The HMA domain-containing protein from Bacteroidota presents a chemically mixed site, where charged side chains lie among small aliphatic ones across helix, strand and loop. A binder has to cover the nonpolar surface while compensating the polar groups for any water it displaces. The binder here is an antibody Fv. Its structures and the binding effects described below are plausible, but all are computed rather than measured.

Target sequence: MNFKTNIKCDACVAKVTPALNKTVGEGNWEVNLLVPERTLTVKTDANVPEMVAALKEVGYTAEKV

Starting design: VH: QVQLVQSGAEVKKPGSSVKVSCKASGGYFSVTAVSWVRQAPGQGLEWMGWIAPYDGETNYAQKFQGRVIITADESSNTAYMELNSLKSEDTAVYYCAKREAPEIWTAESAVGLPFGIWGQGTMVTVSS VL: DIVLTQTPLSLPVSLGDQASISCRSSQSLSSSNYINALHWYLQKPGQSPKLLIYKVSNRYSGVPDRFSGSGSGTDFTLKISRVEAEDLGVYFCSQSNLLLILTFGAGTKLELK

Structure prediction before any mutation:
Amino acid sequence: MNFKTNIKCDACVAKVTPALNKTVGEGNWEVNLLVPERTLTVKTDANVPEMVAALKEVGYTAEKV
Amino acid sequence: QVQLVQSGAEVKKPGSSVKVSCKASGGYFSVTAVSWVRQAPGQGLEWMGWIAPYDGETNYAQKFQGRVIITADESSNTAYMELNSLKSEDTAVYYCAKREAPEIWTAESAVGLPFGIWGQGTMVTVSS
Amino acid sequence: DIVLTQTPLSLPVSLGDQASISCRSSQSLSSSNYINALHWYLQKPGQSPKLLIYKVSNRYSGVPDRFSGSGSGTDFTLKISRVEAEDLGVYFCSQSNLLLILTFGAGTKLELK
């Protein structure tokens, strides 16, 4: 699954890392900071709604594309 | 590939301020934080803080909170470190450093990537 | 805060010797907050630090294979299989956390006997 996000830099990735690890798992996500969409790729269907909620709690949005 | 070039050496009096620049070339400036690290003569490395250039967010080491101001100008690919109320103990070489940015960021790279790109250092001497 | 303790602080060698430098962390670096982000730098006289080893055991680009890193948890080691003149200088271990806070060991000076 791919998501458009507002994750802008390496410090932002570091902030969201606990939320992503806890919900979708450490090996199941990647962020591309070199595209305007700041694409988050999630390699599992499990806990995706929990992921979106956890990101929102730390100030980040993820919209499915 | 990313290169960091710093401003020249400075001699300062106690109580004054210094502002060191760090210009990046050959890479994406705003995607990775710029860290500032200093080294007093004959001593080890001391982290001062970082800036995320895209949004201006900073994180300062507790020791420097209230004296250090780190800024960035995306249009010139330049970060600045200003240290106020200088003391003789602030005599040091000041370095900027960046991480080499991968295309894809993961949990491992978010924490595990080192600051592998260093400026040449700026000697700041504080003397009466 | 993490404290990195390097031993020895000074390591006199002859060229061709094997050298071994220890770095001990005050907390385990195996947790998800640190992800074994233990790195080694060499600083030659008058130069900026240069990255040698990242994430415990990965050699940075251009680093000779006589350099190796190992360890886990709290105990980490840098080894040089045969010391060359260009290897002389001060070695620092370093770590970073999820707040991108950097910590450095005090350094180990590799110098000729």

Numbering is sequential along each chain. Binder residues are marked heavy or light, and unmarked residues belong to the target. Each design is made from, and compared with, the current lead, initially the starting Fv.

The first design, heavy R99F, replaces a CDR-H3 arginine that forms a salt bridge with target D10. With this substitution in place, the Fv is predicted to bind far worse. The phenylalanine only grazes D10, which probably leaves the carboxylate in the interface without a countercharge.

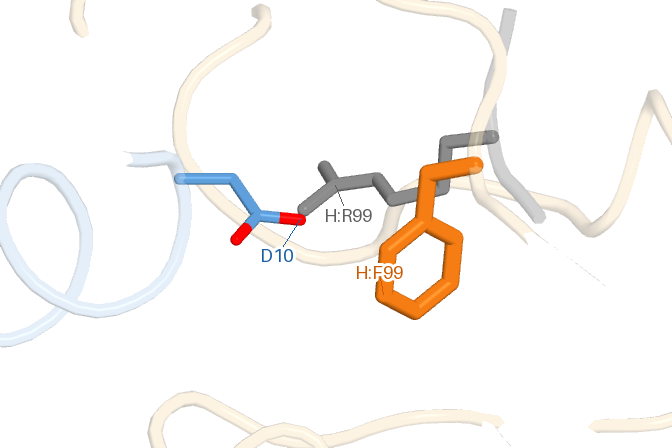
Heavy R99F beside target D10, with the old side chain in gray, the new one in orange and the target in blue. These views use one predicted model apiece and draw its polar contacts as dashes; the text goes by what most predictions agree on, which may be fewer bonds.

Heavy W50Q exchanges the CDR-H2 tryptophan that rests against A11 in the target helix. It makes predicted binding weaker. Glutamine holds no lasting contact, suggesting that the small alanine is better covered by a broad aromatic face than by a flexible amide.

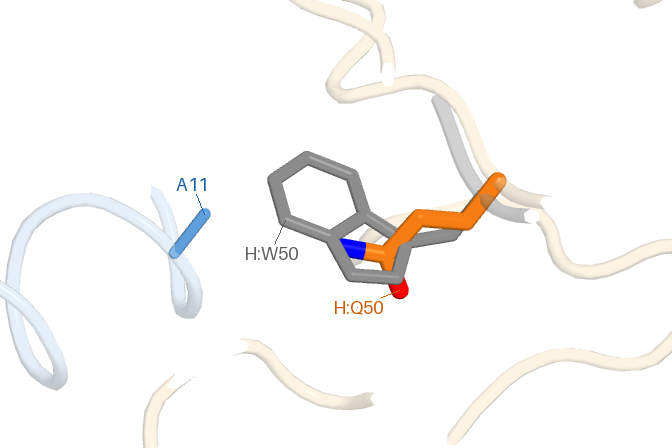
Heavy W50Q with target A11.

Heavy A33P+I104T+A110V is combined with light I35G. In the current lead, heavy A33 hydrogen-bonds to D10 through its backbone, heavy I104 lies against E30 and N32, heavy A110 meets V13, and light I35 brushes E26. The combination yields a modelled binder roughly equivalent to the current lead and is not retained. Proline, lacking an amide hydrogen, trades the hydrogen bond for packing; threonine keeps only E30; glycine loses contact; and valine reaches V13, A14 and T17. Gains and losses may cancel.

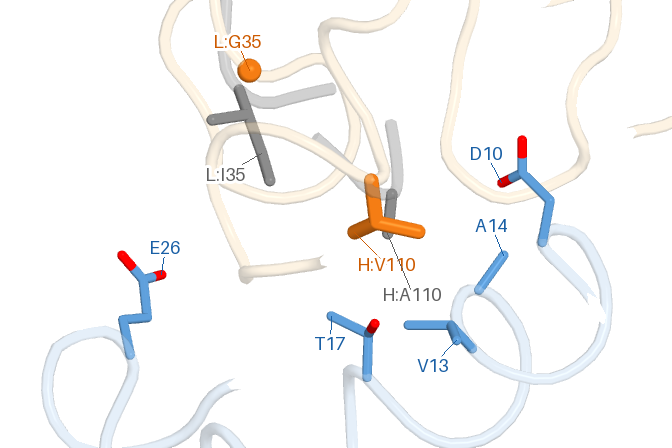
Heavy A110V and light I35G with target D10, V13, A14, T17 and E26.

Heavy W105M alters a CDR-H3 residue that nestles among D10, V13 and L33 and shares a backbone hydrogen bond with target V31. As a result, much of the predicted affinity is lost. Methionine keeps the same partners and the hydrogen bond, so the contacts alone do not explain the drop. The large, rigid indole may fill this space more completely.

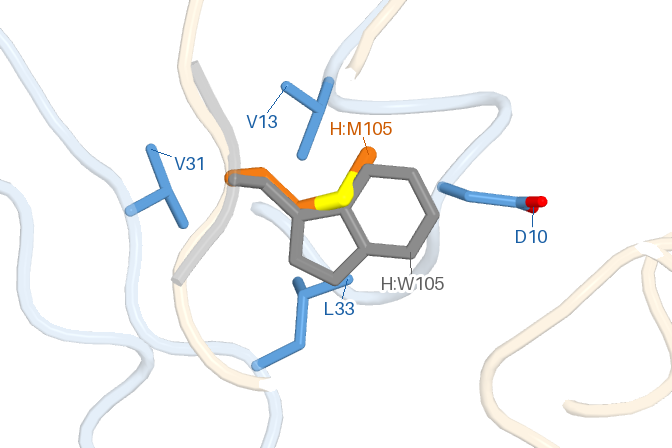
Heavy W105M with target D10, V13, V31 and L33.

Heavy A110F enlarges the alanine that sits against V13. With phenylalanine there, the Fv is expected to bind far worse. The complex cannot be modelled with confidence, possibly because the ring is too bulky for the gap beside the helix.

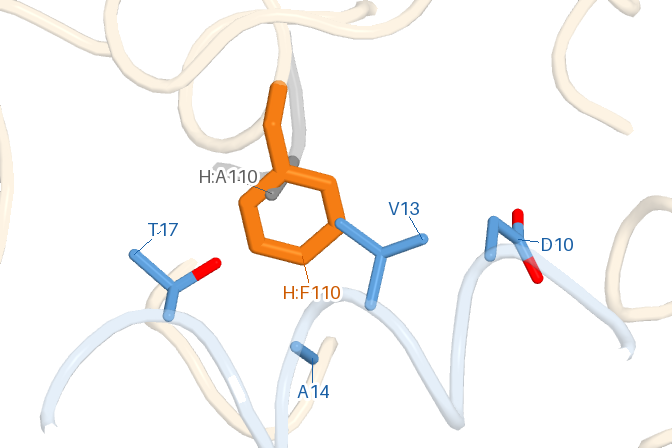
Heavy A110F with target D10, V13, A14 and T17.

Heavy T106A trims a threonine in only marginal contact with V13, W29 and E30. It makes computed binding much weaker, and no reliable binding geometry emerges. Such slight contacts do not account for the loss; the threonine may instead help to shape CDR-H3.

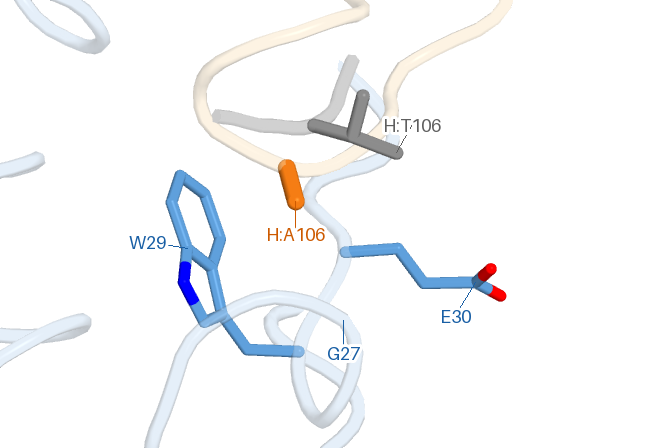
Heavy T106A with target G27, W29 and E30.

Heavy L113I shifts a side-chain branch at a CDR-H3 position with no persistent target contact. It yields a tighter predicted binder, which becomes the current lead. Isoleucine makes no persistent contact either, so the benefit is presumably indirect, perhaps through loop conformation.

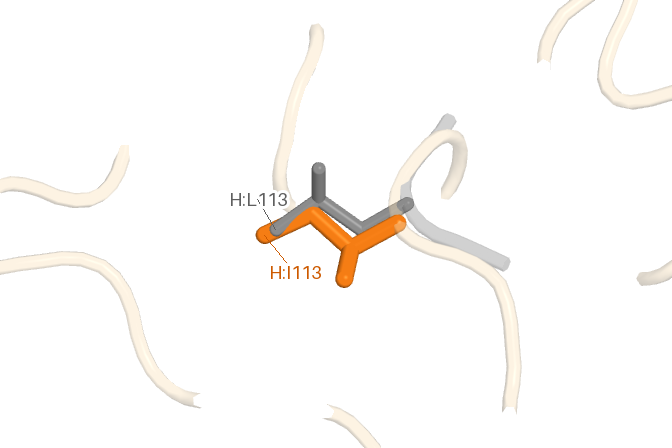
Heavy L113I, with no target residue near enough to be drawn.

Heavy S30G removes a CDR-H1 side chain at the edge of contact with C9. Little predicted affinity is gained or lost, and the serine stays. Glycine skims C9 in the same way, consistent with a hydroxyl that contributes little.

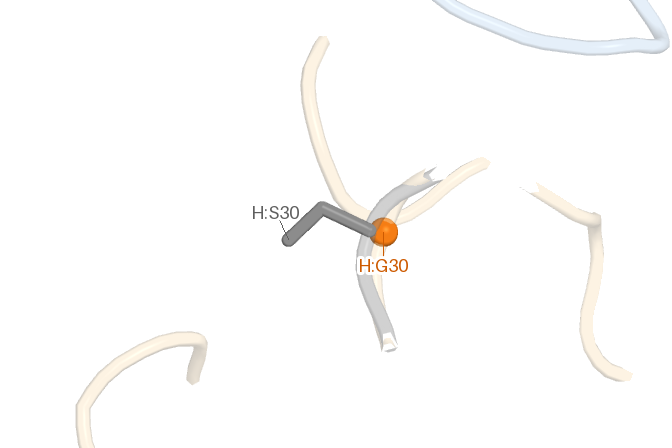
Heavy S30G, with no target residue in drawing range.

Heavy D55G deletes a CDR-H2 carboxylate that has no stable partner on the target. With it in place, the Fv is modelled to bind about the same, and the current lead stands. Glycine also lacks a partner, so this charge appears dispensable.

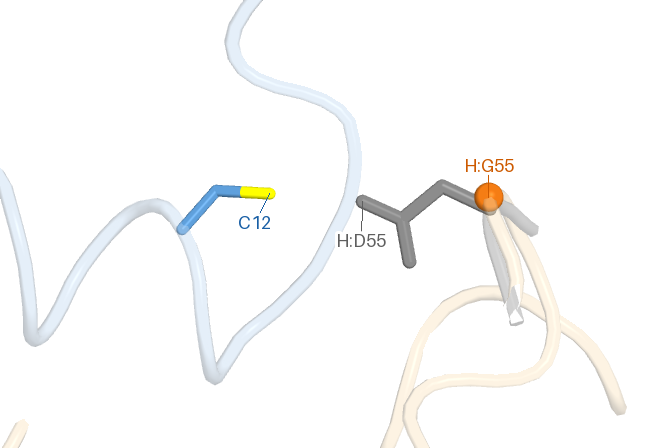
Heavy D55G with target C12.

Light L98I reshapes the CDR-L3 leucine that covers A14, T17 and P18. It makes predicted binding weaker. Isoleucine touches the same residues, leaving the cause unresolved, although branching nearer the backbone may fit less comfortably.

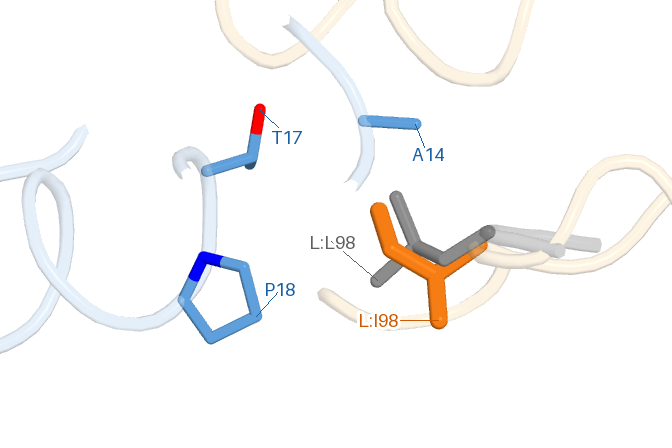
Light L98I with target A14, T17 and P18.

Heavy A110V, now on its own, replaces the alanine facing V13. It yields a tighter binder in the model and joins heavy L113I in the current lead. Valine spans V13 and A14, while heavy R99 adds packing against D10. Given the phenylalanine result, the gap seems to reward a modest increase in nonpolar bulk but not a large ring. Its companion substitutions may have masked this benefit in the earlier combination.

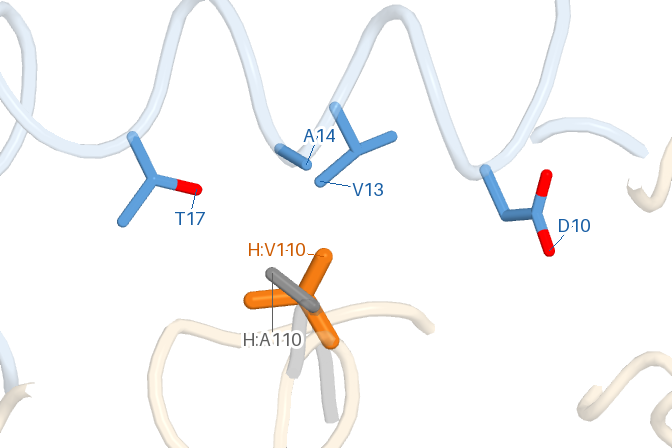
Heavy A110V with target D10, V13, A14 and T17.

Heavy Y54S+W105Y+T106G is paired with light S32A. Beforehand, heavy Y54 leans on K8, heavy W105 occupies its site among D10, V13 and L33, heavy T106 grazes W29 and E30, and light S32 grazes E26. A large amount of computed affinity is lost. The main contacts persist, including the backbone bond to target V31, and only faint ones with E30 and E26 disappear. The earlier single substitutions cast suspicion on heavy positions 105 and 106, but this design cannot assign the loss.

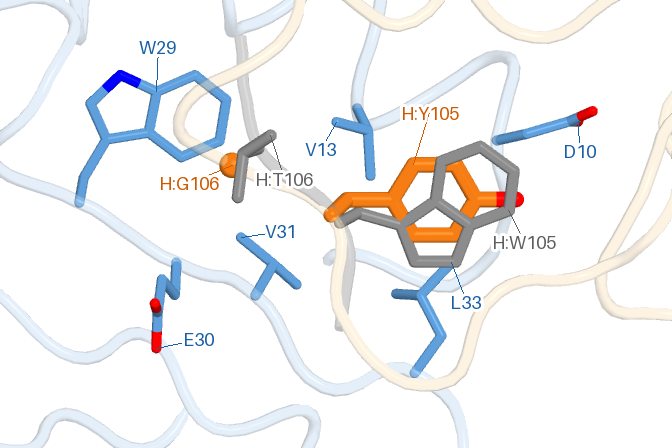
Heavy W105Y+T106G with target D10, V13, W29, E30, V31 and L33.

Heavy A52S+P102L+V111P comes with light N33V. Heavy A52 lightly touches C9 and A11, heavy P102 lightly touches L34, and the other two positions have no regular contact. With these substitutions, the Fv is predicted to bind better, and all four pass into the current lead. The new residues remain peripheral, the leucine now brushing L33 as well. However, the unchanged heavy E103 gains packing and a hydrogen bond with N32, plus a backbone hydrogen bond with L33. Light L98 releases A14 and P18, and heavy R99 loses its added packing while keeping the salt bridge. CDR-H3 may settle more closely along the target strand and adjoining loop, though no single substitution can be credited.

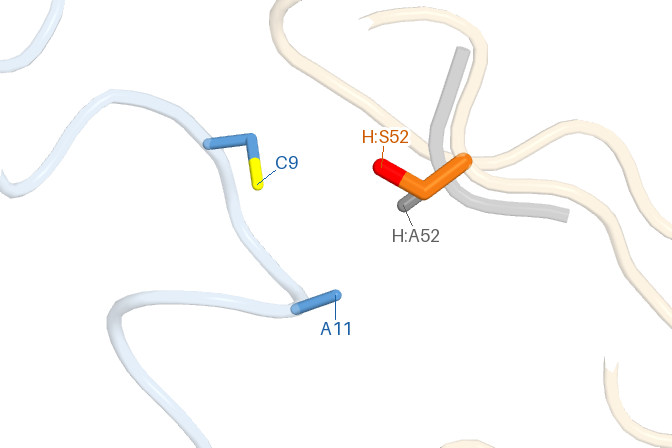
Heavy A52S with target C9 and A11.

Heavy Y28T+W105F+A107G+V110A shrinks four side chains. Heavy Y28 covers L34, heavy W105 covers D10, V13 and L33, heavy A107 meets E26 and W29, and heavy V110 meets V13 and A14. Together the substitutions make expected binding far weaker. The Fv can no longer be placed reliably on the target, plausibly because too much packing surface is removed at once.

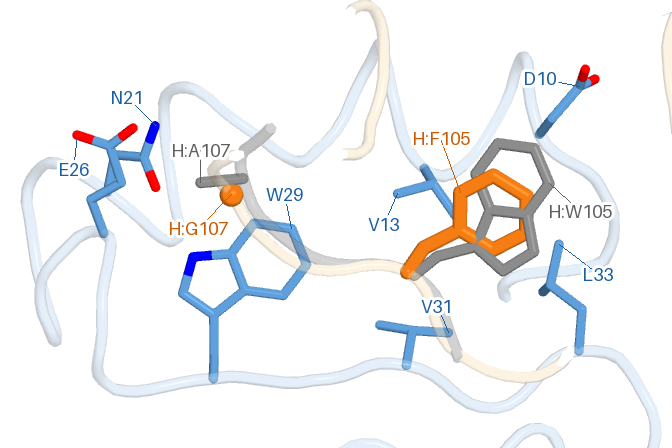
Heavy W105F+A107G with target D10, V13, N21, E26, W29, V31 and L33.

Heavy Y54S, taken alone, removes a ring lying against K8 and C9. It yields a predicted binder about equal to the current lead and is not adopted. Serine makes only glancing contact with K8, C9 and C12, so the tyrosine's packing apparently adds little.

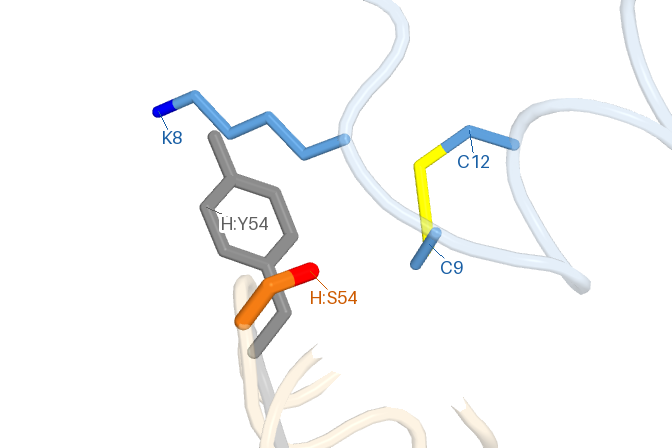
Heavy Y54S with target K8, C9 and C12.

Heavy R99Y puts a phenol in place of the arginine paired with D10. As a result, modelled affinity falls sharply. Tyrosine scarcely reaches D10; heavy E103 also loses N32 and heavy V110 loses V13, although light L98 regains A14 and P18. As with phenylalanine, the missing positive charge is the likely cause, and a hydroxyl does not appear to replace it.

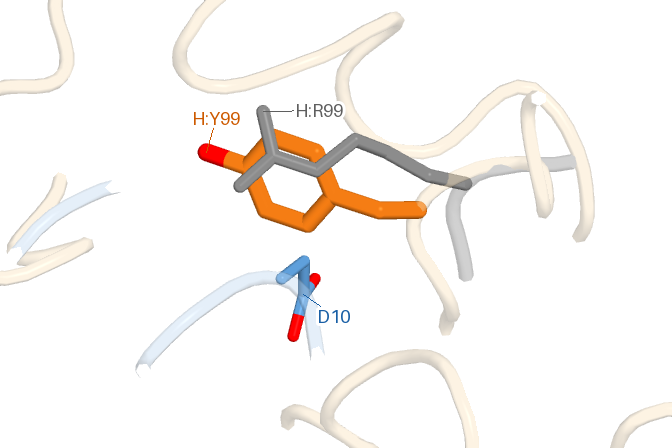
Heavy R99Y with target D10.

Heavy Y54P+D55G+R99S is joined by light L98F. In the current lead, heavy Y54 contacts K8 and C9, heavy D55 brushes K15, heavy R99 pairs with D10, and light L98 rests on T17. With this set, the Fv is predicted to bind far worse. Proline keeps K8, glycine loses contact and phenylalanine adds A14, but serine hardly touches D10, and heavy E103 loses its hydrogen bonds to N32 and L33. The broken salt bridge probably contributes, as in the other replacements of this arginine, but its share is not isolated.

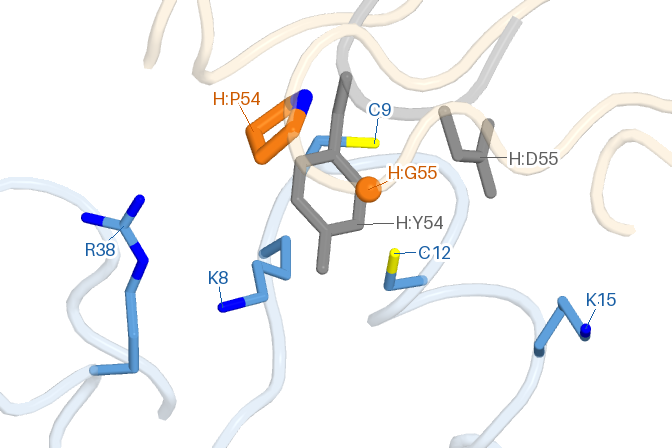
Heavy Y54P+D55G with target K8, C9, C12, K15 and R38.

The best design overall carries heavy A52S+P102L+A110V+V111P+L113I and light N33V. It is predicted to bind far better than the starting Fv, with a confidently modelled interface.

Final design: VH: QVQLVQSGAEVKKPGSSVKVSCKASGGYFSVTAVSWVRQAPGQGLEWMGWISPYDGETNYAQKFQGRVIITADESSNTAYMELNSLKSEDTAVYYCAKREALEIWTAESVPGIPFGIWGQGTMVTVSS VL: DIVLTQTPLSLPVSLGDQASISCRSSQSLSSSVYINALHWYLQKPGQSPKLLIYKVSNRYSGVPDRFSGSGSGTDFTLKISRVEAEDLGVYFCSQSNLLLILTFGAGTKLELK

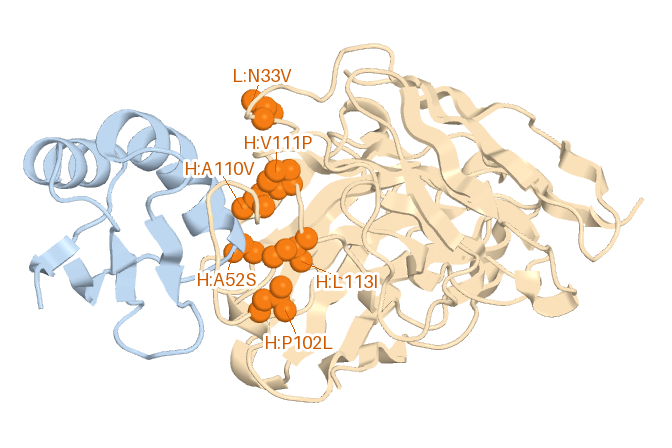
The final complex, with the target in pale blue, the binder in pale orange and side chains that differ from the start as orange spheres.

The predictions favor a binder organized around target D10 and the adjacent nonpolar surface. Arginine at heavy 99 supplies the countercharge, while the backbones of heavy V31 and heavy A33 hydrogen-bond to the same aspartate residue. Tryptophan is favored at heavy 105, against D10, V13 and L33, and at heavy 50, over A11. Along the helix, the preferred side chains are aliphatic and closely sized: valine at heavy 110 and leucine at light 98. The favored design also keeps a salt bridge from heavy E57 to K15, never tested by substitution, and CDR-H3 backbone bonds to target V31 and L33.

Positions with little direct contact matter too, with threonine favored at heavy 106 and isoleucine at heavy 113, whereas heavy 30, 54 and 55 each tolerate a smaller residue. The predictions argue against removing the charge opposite D10, shrinking either tryptophan, trimming heavy T106, or placing a bulky ring at heavy 110.